# Designing a nanobody against Echinicola cytochrome c

The target, cytochrome c from Echinicola: MIKAALTTVLVFTYLGWGAISLPPQDDLKASIKRGEEVYKDFCITCHMPDGKGVEGTFPPLAGADFLLEKRKESIHAIKYGLSGKISVNGQTYNNTMTNLRLYDDEVADVMNYILNTWGNKSTKKVTEKEVKNIEEGKPTAK

The starting nanobody, numbered sequentially along its chain: QVQLQESGGGLVQAGGSLRLSCAASGNISSFDPMGWYRQAPGKEREFVAAIAWSGRAKYADSVKGRFTISRDNAKNTVYLQMNSLKPEDTAVYYCASLTLLYWGQGTQVTVSS

Backbone model:
Amino acid sequence: MIKAALTTVLVFTYLGWGAISLPPQDDLKASIKRGEEVYKDFCITCHMPDGKGVEGTFPPLAGADFLLEKRKESIHAIKYGLSGKISVNGQTYNNTMTNLRLYDDEVADVMNYILNTWGNKSTKKVTEKEVKNIEEGKPTAK
Amino acid sequence: QVQLQESGGGLVQAGGSLRLSCAASGNISSFDPMGWYRQAPGKEREFVAAIAWSGRAKYADSVKGRFTISRDNAKNTVYLQMNSLKPEDTAVYYCASLTLLYWGQGTQVTVSS
């Protein structure tokens, strides 16, 4: 004999607890994981698996003062490309990084990956909104 | 030394289709994204589409929904399927390695009205 009371109890239990247990959690870890795939697809050829680049040719990302101190300029470089002279860890680089046609969410994800890999650490998550607000002209003030 | 060889260009009527191929040889990294640019007479070379080793694709807005990029990693070959062609798609199409900027010699695509 099947009892309707058992079915009713299950319905009430799931409705009450299921809503509480479903909020999005830890978007940064998920962003970093997606960012690793973007890095493998578009960045690794020049910046290498260890983020050390190629001395004199492609600047490092691992421990890079440019990346860690010039957040808006770093996002701008990924979003729009970069050419001309820059200094990274006291060394001059004068090469071209092409516009790789990444979407704003992919730019945010790869930024979170490189900011939190190879001993780099950043507690401030890069968001898609932050990336969207960086326009092609001059980077905004630091 | 890297060499990129395009093929599949030609003359087609508006609304028609073409499939371009780009065979890559030499010391090109298999992980470098590959793609297509085009240049019409008197215009700047413009991005068309790119595809990463993983199959992640990017498209210019003007071709999205009409063009499909794909790759066969075993053959080091990239394809551009061009459907619903328009006269404004008339250009020389160049295969490229996106991060290292190696270029093919180009293939002419002409779309007549």
């Amino acid at each position: 004999m099947i009892k309707a009371a058992l079915t009713t109890v299950l319905v009430f239990t799931y409705l009450g607890w299921g809503a509480i247990s479903l909020p999005p959690q830890d978007d940064l870890k998920a962003s970093i994981k997606r960012g690793e795939e973007v890095y493998k697809d578009f960045c690794i050829t020049c910046h290498m698996p260890d983020g050390k680049g190629v001395e004199g040719t492609f600047p490092p990302l691992a421990g890079a003062d440019f990346l860690l101190e010039k957040r808006k300029e770093s996002i701008h470089a990924i979003k729009y490309g970069l050419s001309g002279k820059i200094s990274v860890n006291g060394q001059t680089y004068n090469n071209t990084m092409t516009n790789l046609r990444l979407y704003d969410d992919e730019v945010a994800d790869v930024m979170n990956y490189i900011l939190n890999t190879w001993g780099n650490k950043s507690t401030k998550k890069v968001t898609e909104k932050e990336v969207k607000n960086i326009e092609e002209g001059k980077p905004t003030a630091k | 030394q890297v060499q990129l060889q395009e093929s599949g260009g030609g003359l087609v009527q508006a609304g028609g289709s073409l499939r371009l191929s780009c065979a890559a040889s030499g010391n090109i990294s298999s992980f470098d994204p590959m793609g297509w640019y085009r240049q019409a007479p008197g215009k700047e070379r413009e991005f068309v589409a790119a595809i990463a080793w993983s199959g992640r694709a990017k498209y210019a807005d003007s071709v999205k929904g009409r063009f499909t990029i794909s790759r066969d990693n075993a053959k080091n070959t990239v394809y551009l399927q061009m459907n619903s062609l328009k006269p404004e798609d008339t250009a020389v199409y160049y295969c490229a390695s996106l991060t290292l900027l190696y270029w093919g010699q180009g293939t002419q695509v002409t779309v007549s009205s």

All structures and effects on binding here are computed predictions, untested by experiment.

## Round 1: Y59F

Under Y59F, predicted affinity for the target holds steady. Binder position 59, in CDR2, makes no consistent target contact with either ring, so the lost hydroxyl probably has no role at the interface. The starting design remains the parent sequence.

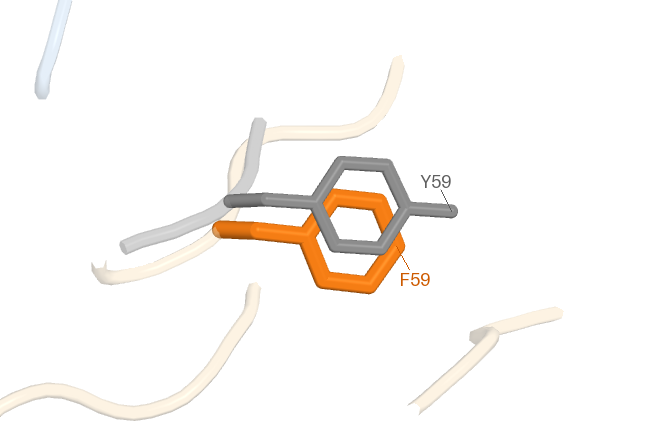
Y59F, with the old side chain in gray and the new one in orange; target residues, blue in these close-ups, are too distant to appear here. Here and below, any dashes link polar atoms that lie close in one sampled model; a bond that most other predictions lack is treated as absent in the text.

## Round 2: A57P/T99A

Given A57P/T99A, the model would expect essentially unaltered binding. In CDR2, Pro57 gives up alanine's faint contact with target Tyr103. In CDR3, Thr99 only grazes the target, while Ala99 rests against target Thr45.

Elsewhere, the backbones of binder Phe31 and Asp32 gain hydrogen bonds to Thr45, and binder Leu100 meets target Phe58, but binder Lys58 loses Tyr103. These gains and losses may cancel. Neither substitution is kept.

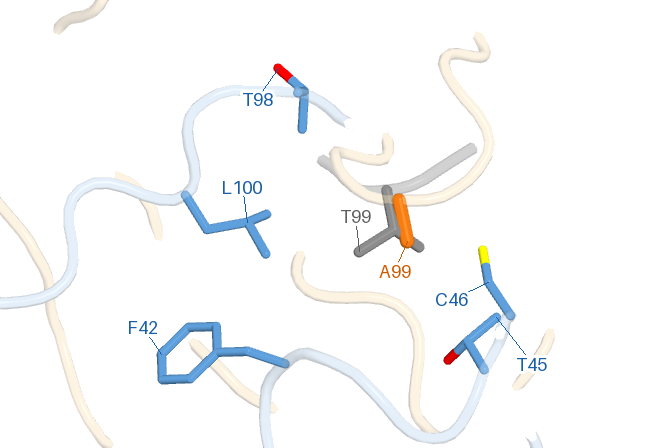
T99A beside target Phe42, Thr45, Cys46, Thr98 and Leu100.

## Round 3: K58R/Y59F

If the binder undergoes K58R/Y59F, its complex with the target is predicted to form more readily. Lys58 in CDR2 lies against target Phe42, Arg101, Leu102 and Tyr103 and forms a salt bridge with target Glu106. Arg58 keeps all of these except Leu102 and adds a hydrogen bond to the Arg101 backbone. Arginine's broad guanidinium group is well suited to serving two polar partners at once.

Binder Phe59 just brushes Tyr103. Since Y59F alone was neutral, arginine is the likely source of the gain. Both substitutions enter the parent sequence.

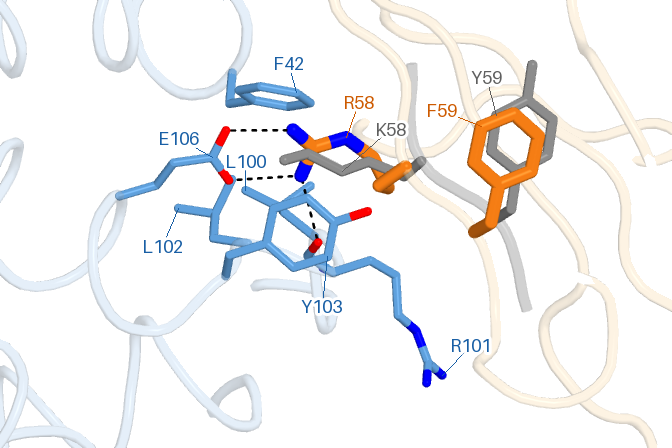
K58R/Y59F with target Phe42, Glu106 and the stretch from Leu100 to Tyr103.

## Round 4: S54D/R58M

S54D/R58M seems to diminish predicted affinity sharply, and the model finds no reliable way to dock the variant. In the parent sequence, Ser54 of CDR2 hydrogen-bonds to target Asp41. Aspartate would put a negative charge beside that acid, while methionine cannot reproduce Arg58's salt bridge to target Glu106. Either could be responsible, and both are dropped.

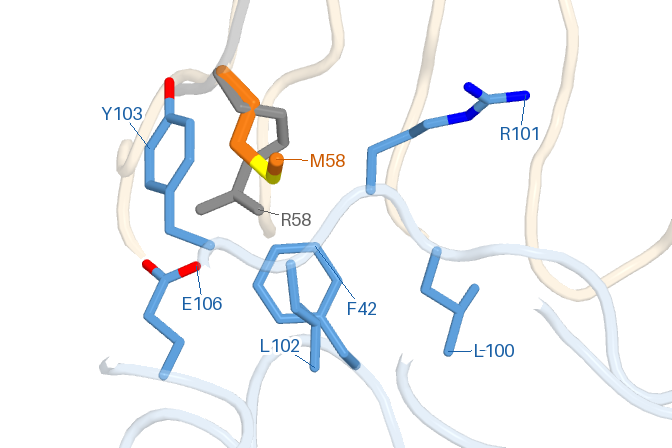
R58M laid onto the parent's pose, near target Phe42, Arg101 and Glu106.

## Round 5: A52V/L101F

For the A52V/L101F variant, the modeled interface binds worse. Val52 in CDR2 touches target Asp41 and Phe42, just as alanine does. In CDR3, the switch to Phe101 trades target Thr98 for target Phe58, while binder Leu98 picks up target Leu100 and binder Leu100 picks up Thr98.

The contacts offer no clear explanation for the decline, though branched valine may crowd its site. The parent sequence stands.

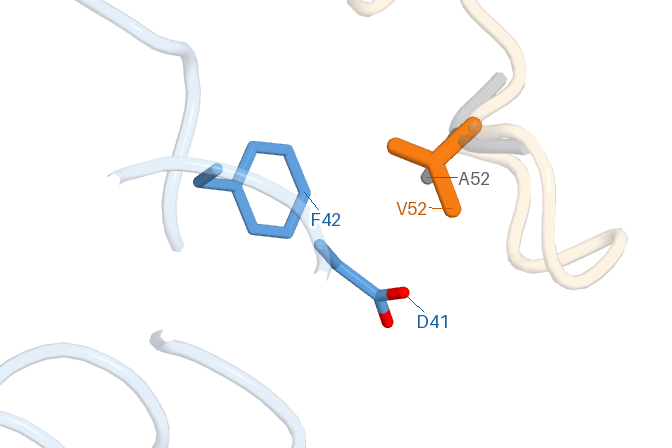
A52V against target Asp41 and Phe42.

## Round 6: T99K

Under T99K, predicted affinity goes up. In the current parent sequence, binder Thr99 leans on target Leu100. Lys99 instead hydrogen-bonds to target Thr45, and neighboring binder Leu98 takes up contact with Leu100. Lysine's long, flexible chain plausibly lets CDR3 reach a polar partner without giving up hydrophobic packing. T99K is carried forward.

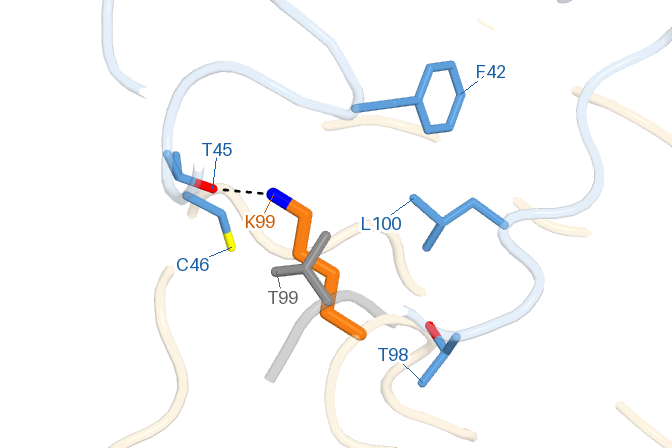
T99K among target Phe42, Thr45, Cys46, Thr98 and Leu100.

## Round 7: A52Q

Given A52Q, the model would expect greatly diminished binding. Binder Ala52 sits against target Asp41 and Phe42. Glutamine keeps Phe42 and reaches a hydrogen bond with target Glu106, but the nanobody shifts on the target.

Binder Ser54 and Arg56 both lose their polar links to Asp41, and Arg56 also leaves Phe42. New contacts from binder Phe31, Ala50 and Arg56 evidently do not compensate. The site appears too tight for a long side chain, and alanine stays.

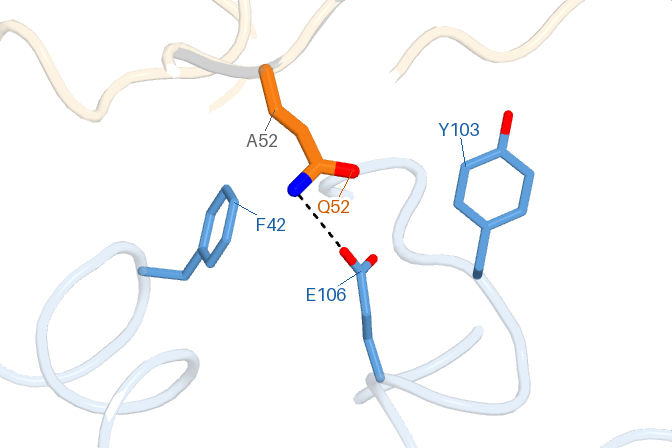
A52Q with target Phe42, Tyr103 and Glu106, the old binder laid onto the new pose.

## Round 8: R58L/L98M

If the binder undergoes R58L/L98M, its complex is predicted to form far less readily, with no dependable binding geometry. Leucine lacks the polar end that binder Arg58 offers to target Glu106 and the Arg101 backbone. Binder Leu98, in CDR3, packs against target Leu100 and uses its backbone to hydrogen-bond to target Thr98. Methionine could in principle do both, but the two effects cannot be separated here. The pair is discarded.

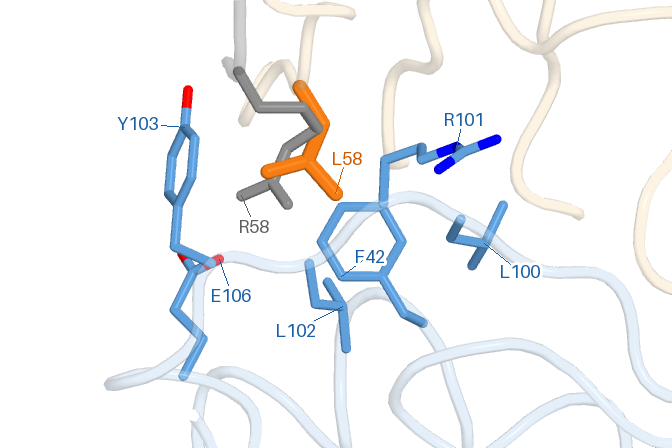
R58L near target Phe42, Arg101, Tyr103 and Glu106.

## Round 9: P33V/W53Y

P33V/W53Y seems to enhance predicted affinity. Val33 in CDR1 rests on target Phe42, as proline did, and neither tryptophan nor tyrosine at CDR2 position 53 holds a consistent target contact.

The visible changes lie elsewhere: binder Asp32 gains a hydrogen bond to target Thr45, and binder Lys99 takes over from Leu98 in touching target Leu100. Removing proline's rigid ring may let CDR1 settle better, though neither substitution can be credited alone. Both join the parent sequence.

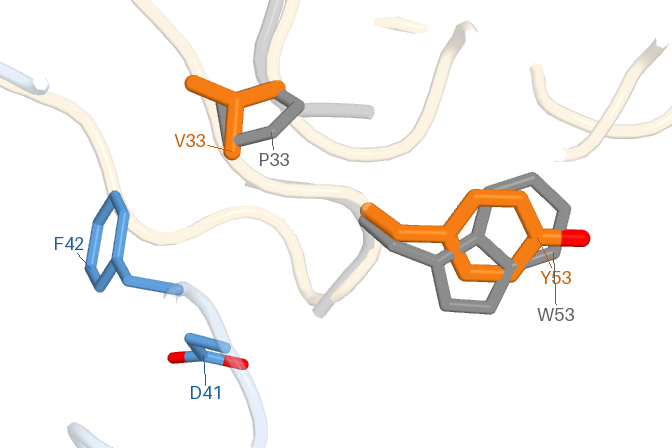
P33V/W53Y with target Asp41 and Phe42.

## Round 10: R56N/F59A

For the R56N/F59A variant, the modeled interface binds about the same. Arg56 in CDR2 forms salt bridges with target Asp41 and Glu106 and lies against target Phe42. Asn56 makes only a hydrogen bond to Asp41. Binder Phe59 by now has a backbone hydrogen bond to target Tyr103, which fades to a light touch with alanine, while binder Leu98 regains target Leu100.

That so much can go at so little cost suggests a neutral hydrogen bond to Asp41 may suffice at position 56. With no gain, the parent sequence is unchanged.

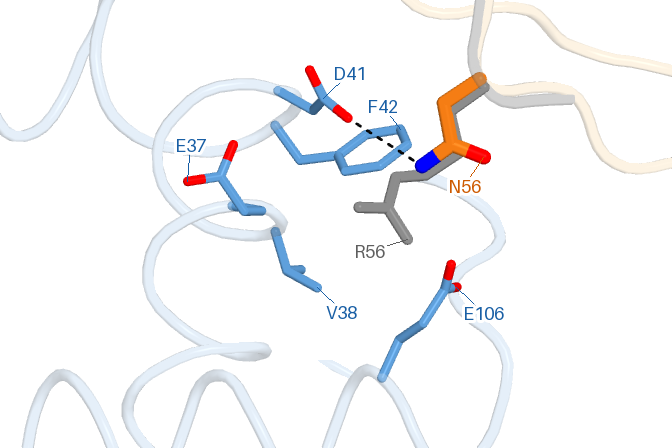
R56N beside target Glu37, Val38, Asp41, Phe42 and Glu106.

## Round 11: R58K

Under R58K, predicted affinity goes down steeply. Binder Lys58 preserves the salt bridge to target Glu106 and the packing against target Phe42 and Tyr103. It loses target Arg101 altogether, including the backbone hydrogen bond. This single reversal supports the reading of round 3: positive charge is only part of the job, and arginine's hold on the target loop appears to matter. Arg58 is retained.

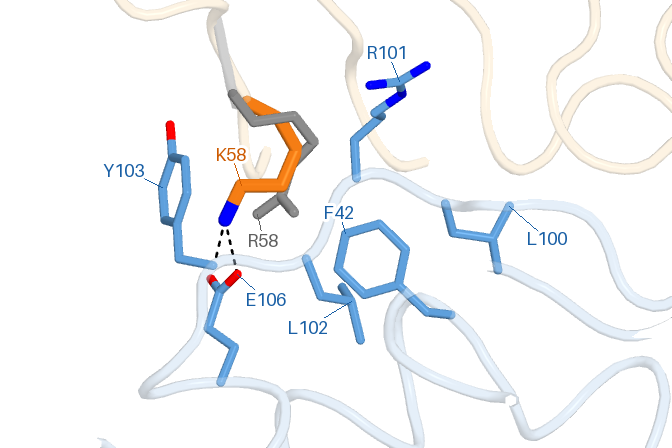
R58K with target Phe42, Arg101, Tyr103 and Glu106.

## Round 12: A52L/L98Y

Given A52L/L98Y, the model would expect much weaker binding, and it cannot place the nanobody with confidence. Leucine adds bulk where binder Ala52 meets target Asp41 and Phe42, so crowding would fit the earlier results there. A tyrosine ring at binder position 98 might also disturb the backbone hydrogen bond to target Thr98. Neither is kept.

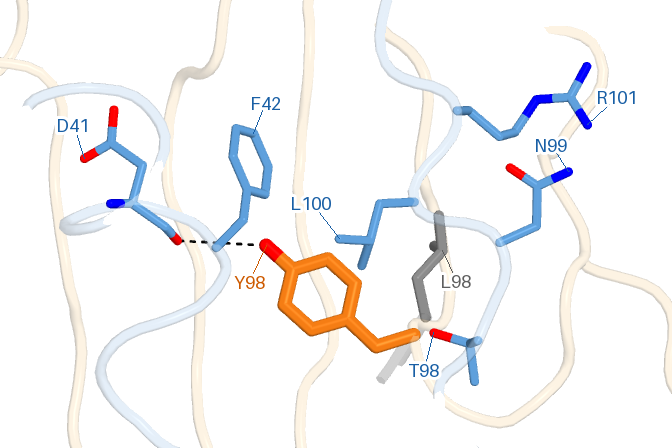
L98Y with target Asp41, Phe42 and the stretch from Thr98 to Arg101.

## Round 13: S54R/R58L

If the binder undergoes S54R/R58L, its complex is expected to form less readily. Binder Arg54 replaces serine's hydrogen bond to target Asp41 with salt bridges to Asp41 and Glu37, although it also presses against the like-charged target Lys40. Binder Leu58 packs against target Phe42, Arg101, Leu102 and Tyr103 but makes neither of arginine's polar bonds.

The decline is milder than with R58L in round 8, so the new salt bridges may partly compensate, though L98M is also absent this time. The parent sequence stays.

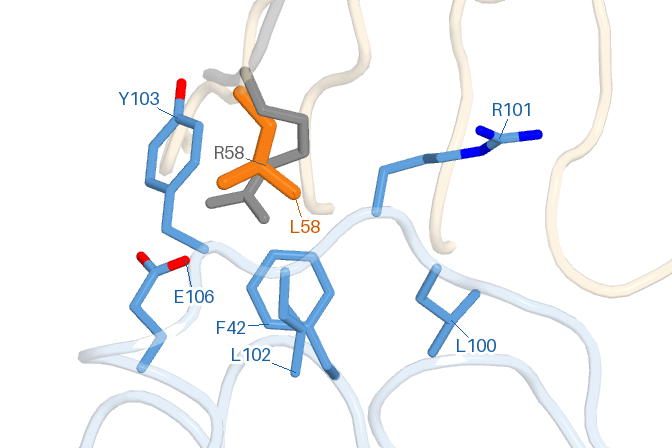
R58L against target Phe42, Arg101, Leu102 and Tyr103, with Glu106 nearby.

## Round 14: R56Y

R56Y seems to diminish predicted affinity severely. Binder Tyr56 still touches target Phe42, and it packs against and hydrogen-bonds to target Glu106. Both of arginine's salt bridges are gone, however, and nothing at this position engages target Asp41. Comparison with the tolerated asparagine suggests that Asp41 is the more important partner. Tyrosine is not adopted.

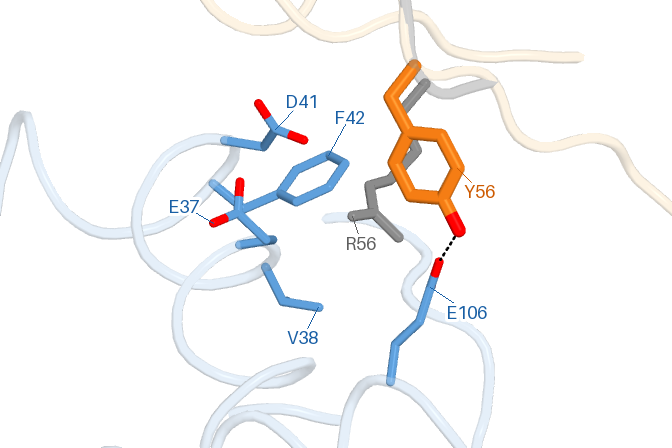
R56Y near target Asp41, Phe42 and Glu106.

## Round 15: A52L/R58Y

For the A52L/R58Y variant, the interface is predicted to bind far worse, and no trustworthy pose emerges. Binder Leu52 again brings bulk toward target Asp41 and Phe42, while Tyr58 has no positive charge to offer target Glu106. Earlier single substitutions show both positions to be sensitive, so either could account for the result. Both are set aside.

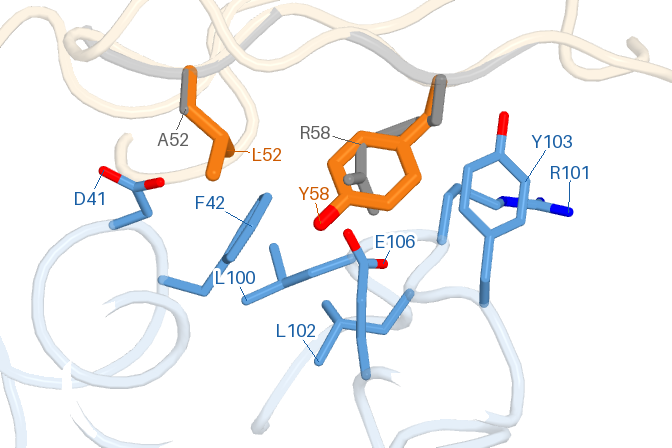
A52L/R58Y laid onto the parent's pose, with target Asp41, Phe42, Arg101 and Glu106.

## Round 16: R56P/F59N

Under R56P/F59N, predicted affinity drops a long way. Binder Asn59 keeps the backbone hydrogen bond to target Tyr103. Pro56 merely rests against target Asp41, with neither of arginine's salt bridges. Binder Ala52 also loses Asp41, and binder Lys99 loses its contact with target Phe42.

Proline cannot donate a hydrogen bond and may distort CDR2, making it the likelier cause, though it is not tested alone. The parent sequence is kept.

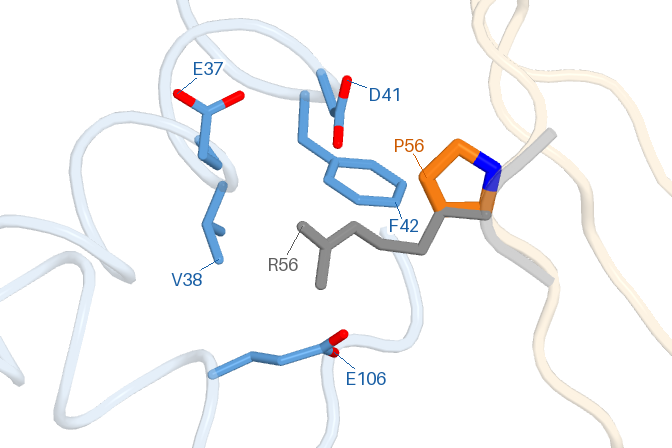
R56P with target Glu37, Val38, Asp41, Phe42 and Glu106.

## Round 17: R56I

Given R56I, the model would expect diminished binding. Binder Ile56 touches target Asp41 but gives up both salt bridges and the contact with target Phe42, and binder Ala52 again loses Asp41. A hydrocarbon side chain is probably a poor neighbor for a carboxylate that previously had a charged partner. Arg56 remains.

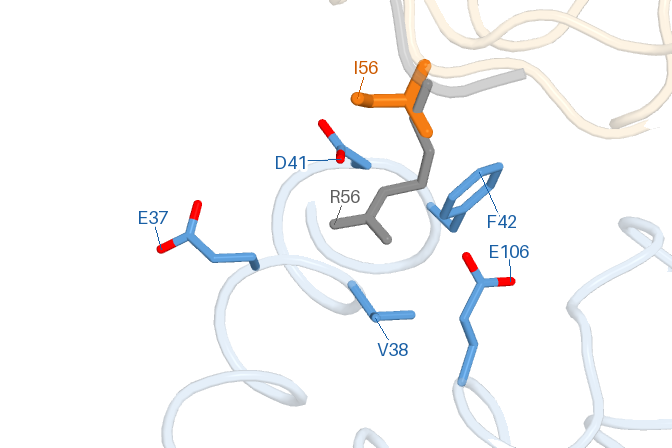
R56I beside target Asp41, with Phe42 and Glu106 nearby.

## The final design

The best design comes from round 9 and carries P33V/W53Y/K58R/Y59F/T99K. It is predicted to bind far better than the starting nanobody, with a confidently modeled interface.

Its sequence is: QVQLQESGGGLVQAGGSLRLSCAASGNISSFDVMGWYRQAPGKEREFVAAIAYSGRARFADSVKGRFTISRDNAKNTVYLQMNSLKPEDTAVYYCASLKLLYWGQGTQVTVSS

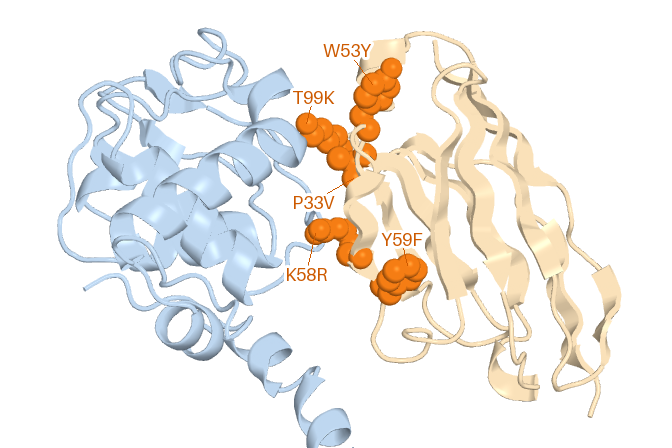
The final complex, with the target in pale blue, the binder in pale orange and the side chains that differ from the start as orange spheres.

## What this target wants from a binder

The predictions favor a binder that surrounds the target's helical Phe42 and supplies polar partners to the nearby Asp41 and Glu106. CDR2 does most of this. Binder position 58 is best as arginine, which pairs with Glu106 and holds the target loop at Arg101 and Tyr103. Position 56 appears to need a hydrogen-bond donor for Asp41, preferably arginine, although asparagine is tolerated alongside F59A. Ser54 gives Asp41 a second partner, and position 52 does best as a small alanine.

Around that core, the favored design has binder Val33 on target Phe42, with Asp32 and Lys99 hydrogen-bonding to target Thr45. Lys99 also packs against Phe42 and bonds to its backbone. Binder Phe47, Phe59, Leu98 and Leu101 line the target loop from Thr98 to Tyr103, with Phe59 and Leu98 contributing through their backbones.

The predictions argue against enlarging binder position 52, against side chains at 56 that leave Asp41 without a polar partner, and against replacing Arg58, even with lysine.